User: An arginine on one of this target's helices sits among hydrophobic side chains, offering both a charge and a long stem to lean on. What are the proteins?

Advisor: The target is a cyanobacterial VapC family toxin from a type II toxin-antitoxin system, and the partner is an 80-residue minibinder. Every structure and binding effect here is computed, not measured.

User: The target sequence is: MRGLDTNVLARYLVQDDPVQGERASQLIEEMAASGTACFINNIVLCELVWVLKSAYAYKKEDIISILDRLLNSSQFEFESKEAAKWALEEYQKSKADFSDCLLAKHNQNQGCSETISFDKGVRRVEGFRVL

The starting binder, our first template, is: DDEELRERLRGYSNRRLARVARRLMREAGIDSVAVNVLVDPLEAGRRRTDGQILYLFRRIERYYPSSDEYLARADEVLAQ

Predicted starting complex, target first:
Amino acid sequence: MRGLDTNVLARYLVQDDPVQGERASQLIEEMAASGTACFINNIVLCELVWVLKSAYAYKKEDIISILDRLLNSSQFEFESKEAAKWALEEYQKSKADFSDCLLAKHNQNQGCSETISFDKGVRRVEGFRVL
Amino acid sequence: DDEELRERLRGYSNRRLARVARRLMREAGIDSVAVNVLVDPLEAGRRRTDGQILYLFRRIERYYPSSDEYLARADEVLAQ
């Protein structure tokens, strides 16, 4: 099993660079053909959302679709798959960023009773306490 | 080879191309995230670049025994 950096995952999904996109696709498809998943940690997953939004100007609905495809594919394993699925649902329902939703859920799963923030934008996300 | 495929795809709407892609994907048993995330916006009527559309159909082509068989099948589906 091999971990993916954000730039490899982005090239695979966006295909804006023919050379790097092809190389990323070959790696991921070859691993899947051998029954081996690529690993995506929480850092990469949050960076991907930021890159798709900020660098590629993807709309929120397109980002949600991409995350849904990733999370439901056997090609990938995730650091916190169920927390990421929960965070995706919260991201779709609210104005909070995906990373905030994942932060709160991942912390809860690690035994935190709440996550403390100064950001009023997360006040309606379960698990946050805004100061 | 890319020019030949590009010519076949020219002039079709994004939704028509998405229907063709989905049909060819089903026949070939394709369930790749990269292919799906390129088709999803086309199905919703959202524009993709010509390069992304070409990449999509080239990726599907890899699942066929030969380029000639692929192009023949794509022509049949486009005619429907």

Edits are always to the binder. The first round has Val37→Phe and Asp40→Tyr. Val37 rests on target Leu13, Ile66 and that arginine, Arg69; Asp40 bonds to target Ser65 and Arg69. What happens?

Advisor: The pair is predicted to weaken binding, and no reliable pose emerges. Two rings may crowd the site, and Tyr cannot replace Asp's salt bridge.

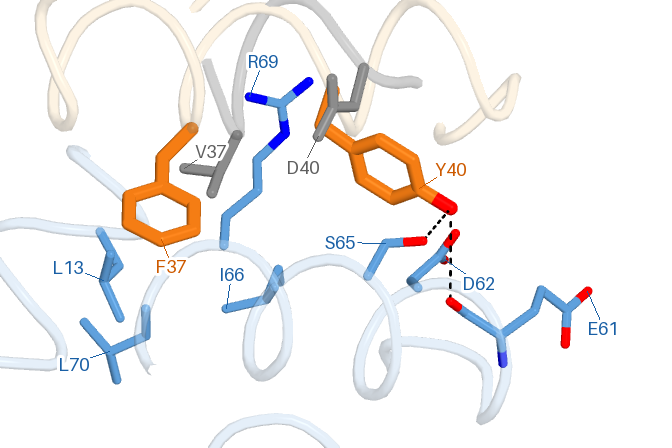
Val37→Phe and Asp40→Tyr near target Leu13, Ser65, Ile66 and Arg69, with old side chains gray, new ones orange and target residues blue. In every panel, a dashed line is a polar contact in that particular model; some don't hold up in repeat predictions, and the text doesn't count them.

User: What about Val33→Leu, Val37→Leu and Tyr63→Glu? Val33 touches target Tyr12, Arg69 and Phe76, Val37 sits as before, and Tyr63 has no lasting partner.

Advisor: The modelled interaction gets weaker, with the binder's placement uncertain. Leucine stays hydrophobic, so size or shape may matter, though Glu63 could contribute.

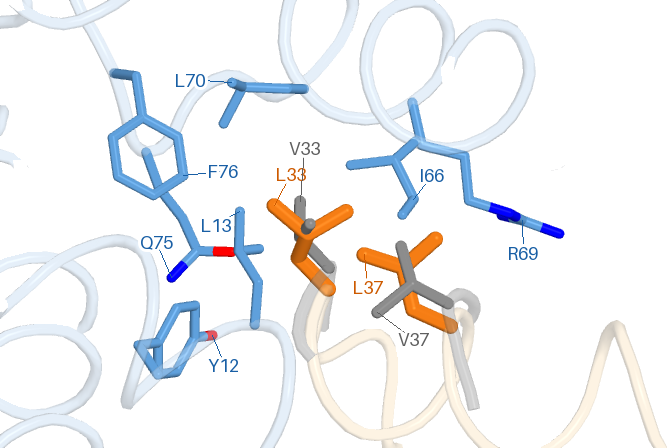
Val33→Leu and Val37→Leu near target Tyr12, Leu13, Ile66, Arg69 and Phe76.

User: Next are Ala34→Val, Asp40→Gln and Arg48→Met. Ala34 lies against target Tyr12, hydrogen-bonding through its backbone; Asp40 holds target Ser65 and Arg69; Arg48 grazes target Tyr58.

Advisor: These are predicted to be deleterious, leaving no trustworthy pose. Valine may obstruct the close approach to Tyr12, and glutamine lacks the charge that suits Arg69.

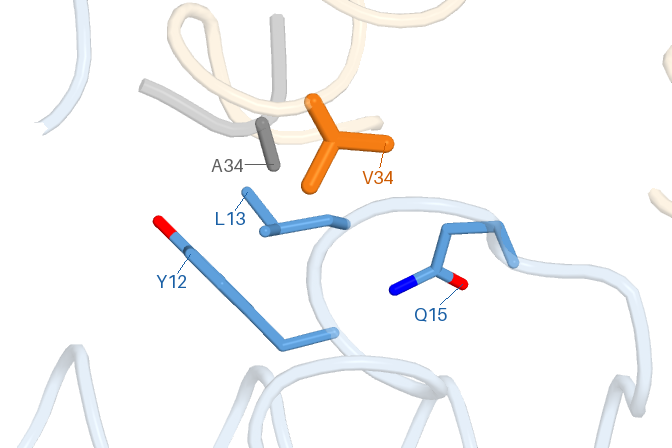
Ala34→Val near target Tyr12, Leu13 and Gln15.

User: And Ala34→Phe with Asn36→Tyr, where the old residues lean on target Tyr12 and Arg69 respectively?

Advisor: They are predicted to impair binding, and the docking becomes doubtful. There may be too little room for rings on this face of the binder's third helix.

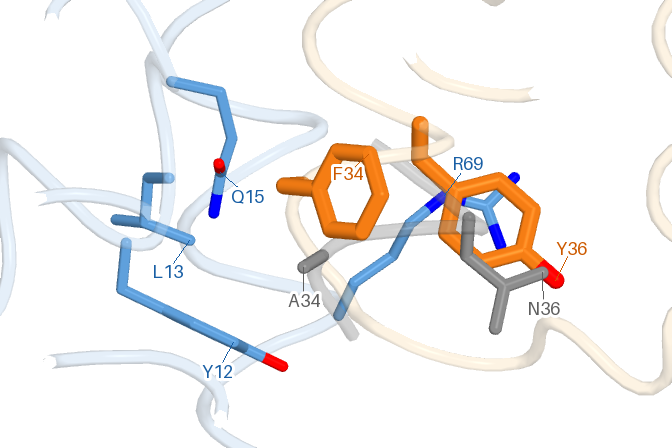
Ala34→Phe and Asn36→Tyr near target Tyr12, Gln15 and Arg69.

User: Suppose Ala34→Phe, at target Tyr12, comes with Arg22→Phe. Arg22 sits near the like charge of target Arg69.

Advisor: Predicted binding weakens, without a dependable pose. Any relief from repulsion seems insufficient. Both valine and phenylalanine at 34 accompany losses, suggesting a tight space, though neither appears alone.

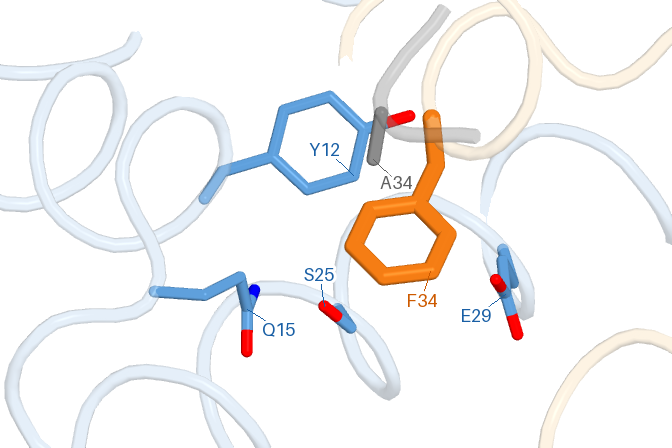
Ala34→Phe near target Tyr12, Gln15, Ser25 and Glu29.

User: How about Arg48→Lys and Arg62→Lys? Arg48 brushes target Tyr58, and Arg62 forms a salt bridge with target Glu22.

Advisor: This is predicted to be neutral, so the template stays. Lys48 finds no regular partner, while Lys62 keeps the bridge, suggesting either cation serves. Binder Tyr63 gains a hydrogen bond to target Glu29, while those to target Val14 and Ser25 disappear.

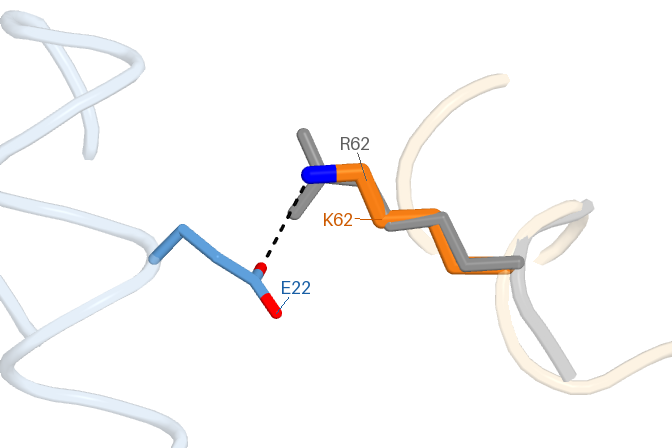
Arg62→Lys near target Glu22, with the old binder laid onto the new pose.

User: Now Arg46→Glu, Arg48→Ile and Arg62→Tyr. Arg46 pairs with target Asp62, Arg48 skims target Tyr58, and Arg62 pairs with target Glu22.

Advisor: The set is predicted to weaken binding, and no clear arrangement results. It removes the cations from both salt bridges and probably puts an acid beside target acids.

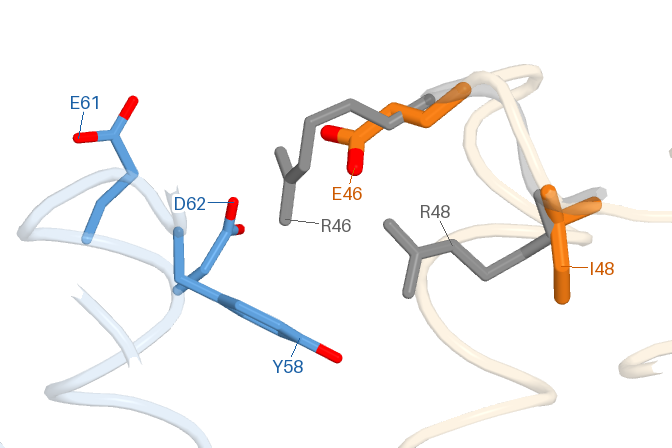
Arg46→Glu and Arg48→Ile near target Tyr58, Glu61 and Asp62.

User: What of Arg22→Trp, Arg46→Lys and Arg62→Asn? These arginines face target Arg69, Asp62 and Glu22, respectively.

Advisor: The modelled interaction gets weaker and the pose unreliable. Asparagine cannot form the bridge to Glu22, but tryptophan's bulk or lysine's shorter reach could also be responsible.

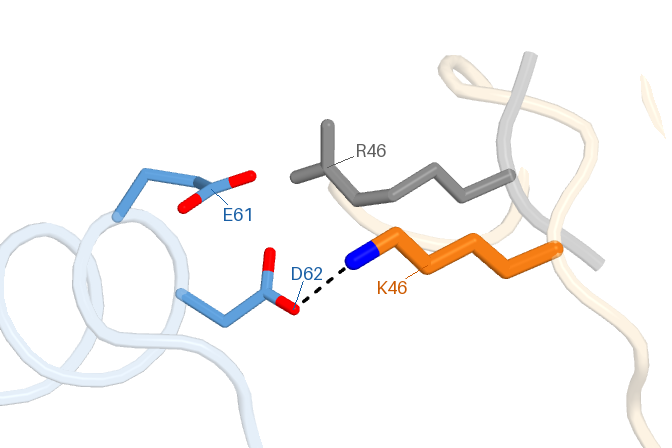
Arg46→Lys near target Glu61 and Asp62.

User: Consider Val33→Met, Val37→Tyr and Tyr55→Asn. The valines cover the target patch around Tyr12, Ile66 and Phe76; Tyr55 rests on target Gln15 and hydrogen-bonds to it and Ser25.

Advisor: Together they are predicted to be deleterious, with no convincing pose. Larger residues may overfill the patch, while asparagine gives up the ring's packing surface.

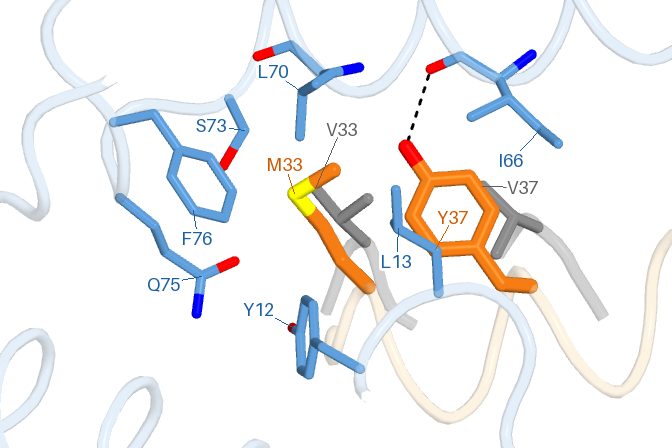
Val33→Met and Val37→Tyr near target Tyr12, Leu13, Ile66 and Phe76.

User: And Val33→Ser with Asp40→Asn? Val33 nestles against target Tyr12, Arg69 and Phe76, while Asp40 bonds to target Ser65 and Arg69.

Advisor: These are predicted to impair binding, leaving the pose unresolved. Neither adds real bulk, so lost hydrophobic contact or lost charge is likelier than crowding.

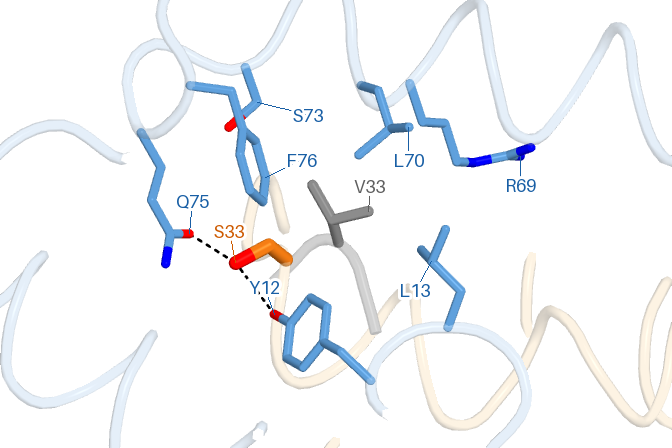
Val33→Ser near target Tyr12, Arg69, Leu70 and Phe76.

User: Next come Ala44→Gly, Arg46→Lys and Asp50→Ala. Only Arg46 has a steady partner, target Asp62.

Advisor: Predicted binding weakens, and the binder has no assured position. Lys46 again accompanies a loss, but glycine could loosen the third helix, and removing Asp50 could unsettle the fourth.

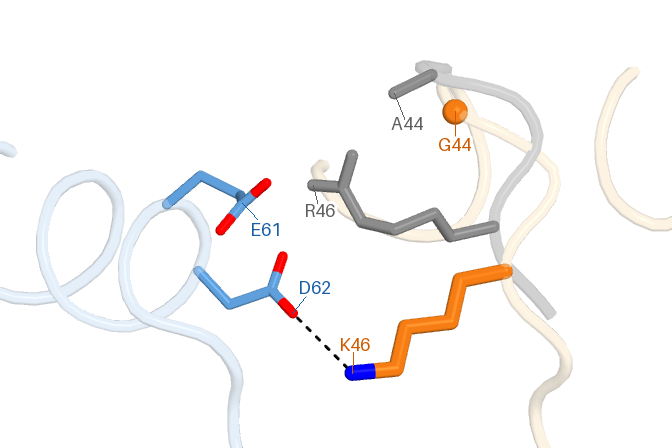
Arg46→Lys and Ala44→Gly near target Glu61 and Asp62.

User: What about Arg16→Lys, Pro41→Ala and Gln80→Asp? Pro41 grazes target Asp62; the others make no lasting contact.

Advisor: The modelled interaction gets much stronger, and this becomes the template. No new residue holds the target steadily. Binder Leu38 now meets target Gln15, and binder Arg46 trades target Asp62 for Tyr58 and the Tyr56 backbone. Binder Val37 loses target Arg69, and binder Tyr55 its bond to Gln15. Replacing proline may regularize the third helix, but the round doesn't isolate that edit.

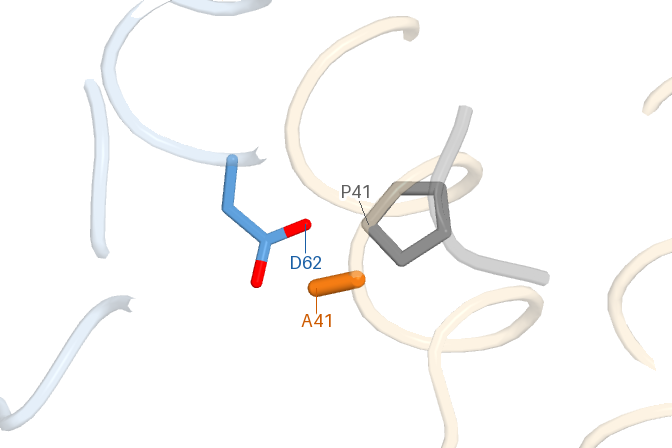
Pro41→Ala near target Asp62.

User: Then Leu38→Asn and Ala44→Arg? Leu38 leans on target Gln15, and Ala44 just reaches target Asp62.

Advisor: They are predicted to weaken binding, so neither is kept. Asn38 bonds to the backbone of target Leu13, and Arg44 to target Asp62 and Ser65. Binder Arg46 shifts to target Glu61 and Asp62, and binder Gln52 loses the target Val14 backbone. The new polar bonds may not repay lost packing and displaced water.

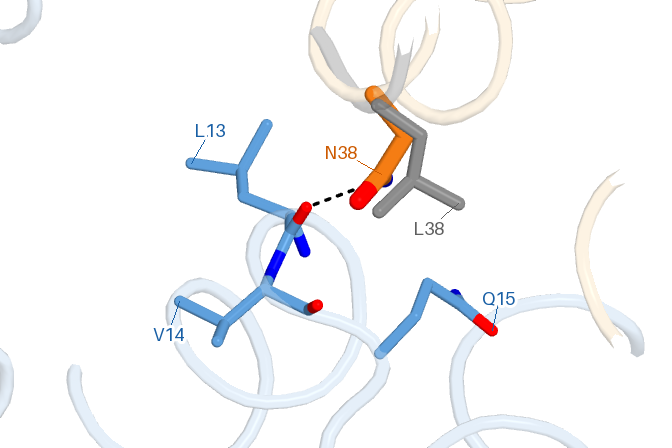
Leu38→Asn near target Leu13, Val14 and Gln15.

User: How do Asn14→Gln and Arg47→Lys fare? Neither old residue consistently touches the target.

Advisor: They are predicted to be beneficial and join the template. Neither gains a steady partner. Binder Val33 adds backbone hydrogen bonds to target Tyr12 and Gln75, and binder Val37 regains target Arg69, while binder Leu38 and Arg46 lose their recently gained contacts. The effect looks indirect, and the contacts don't reveal its cause.

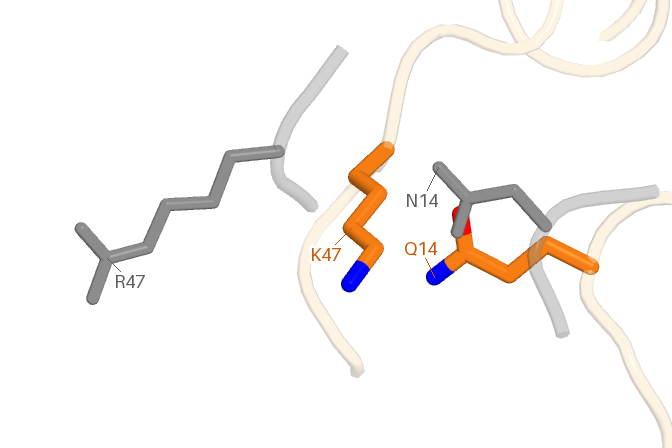
Asn14→Gln and Arg47→Lys, with no target residue close enough to draw.

User: And Gly51→Asn with Tyr55→Phe? Gly51 has no regular partner; Tyr55 lies on target Gln15 and Ser25, hydrogen-bonding to the latter.

Advisor: Predicted binding is about unchanged, and the template stands. Asn51 brushes target Pro18, and Phe55 keeps the packing without the hydrogen bond. The ring probably matters more than its hydroxyl.

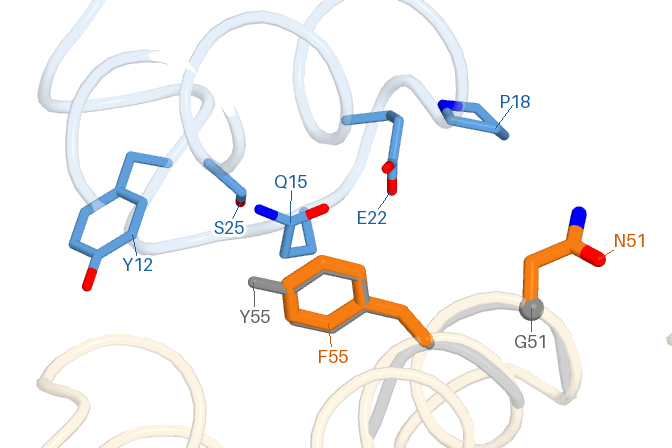
Tyr55→Phe and Gly51→Asn near target Gln15, Pro18 and Ser25.

User: What about Ala28→Met and Arg59→Phe? Ala28 makes no steady contact, while Arg59 bridges to target Glu22 and Glu29.

Advisor: The pair is predicted to improve binding and enters the template. Met28 has no lasting target partner, and Phe59 lies against Glu29. Binder Ser32 gains a hydrogen bond to Glu29, while binder Val33 leaves target Tyr12. Packing on glutamate's carbon stem may outweigh exposed salt bridges, though Met28 could help from within the binder.

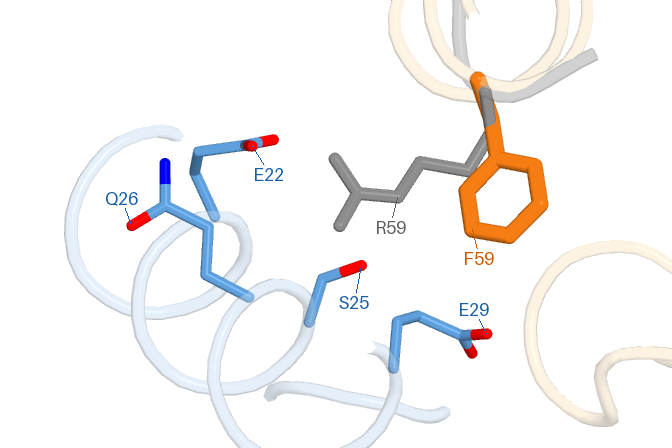
Arg59→Phe near target Glu22, Ser25, Gln26 and Glu29.

User: And Arg22→Glu with Val37→Ala? Arg22 is close to target Arg69, and Val37 rests on target Ile66 and Arg69.

Advisor: The modelled interaction gets far weaker, so both are dropped. Glu22 forms no steady bridge, and Ala37 hardly reaches Ile66. The binder's hydrogen bonds from Ser32 to target Glu29 and Val33 to target Gln75 vanish, while its loop arginines settle near target Tyr58, Lys59 and Asp62. Alanine probably underfills the patch, although the charge reversal may contribute.

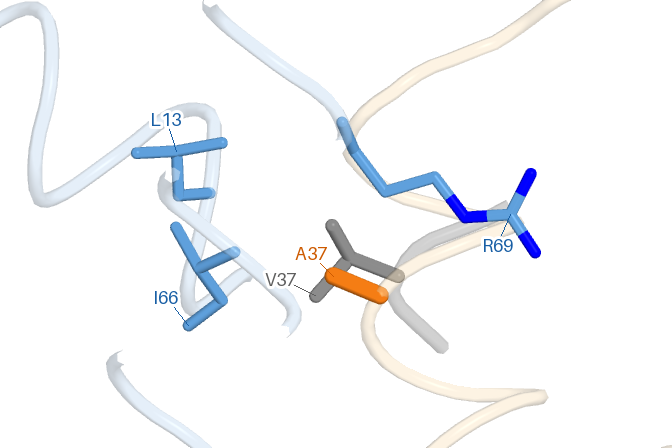
Val37→Ala near target Leu13, Ile66 and Arg69.

User: Which design comes out best?

Advisor: The template carrying Asn14→Gln, Arg16→Lys, Ala28→Met, Pro41→Ala, Arg47→Lys, Arg59→Phe and Gln80→Asp. It is predicted to bind far more strongly than the start, with a confidently modelled interface.

Its sequence is: DDEELRERLRGYSQRKLARVARRLMREMGIDSVAVNVLVDALEAGRKRTDGQILYLFRFIERYYPSSDEYLARADEVLAD

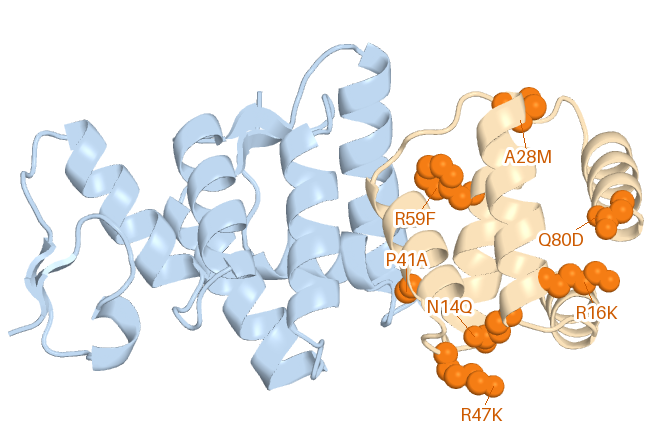
The final complex, with the target pale blue, the binder pale orange and side chains that differ from the start as orange spheres.

User: So what does this target want from a binder?

Advisor: The predictions favor a closely fitting third helix: valines at binder positions 33 and 37 against target Ile66, Arg69, Leu70 and Phe76, a small Ala34 at target Tyr12, and Asn36 and an acidic Asp40 beside target Arg69. Alanine at 41, replacing proline, accompanies the large predicted gain.

Around that core, they favor binder Arg46 near target Glu61 and Asp62, Gln52 bonding to the target Val14 backbone, and a cation at 62 for target Glu22. Aromatic rings appear to suit binder position 55, over target Gln15 and Ser25, and 59, over target Glu29.

They disfavor enlarging binder residues 33, 34 or 37, shrinking either valine, neutralizing Asp40, or trading packing at 38 for polar bonds. Since edits always come in groups, each single-position preference remains an inference.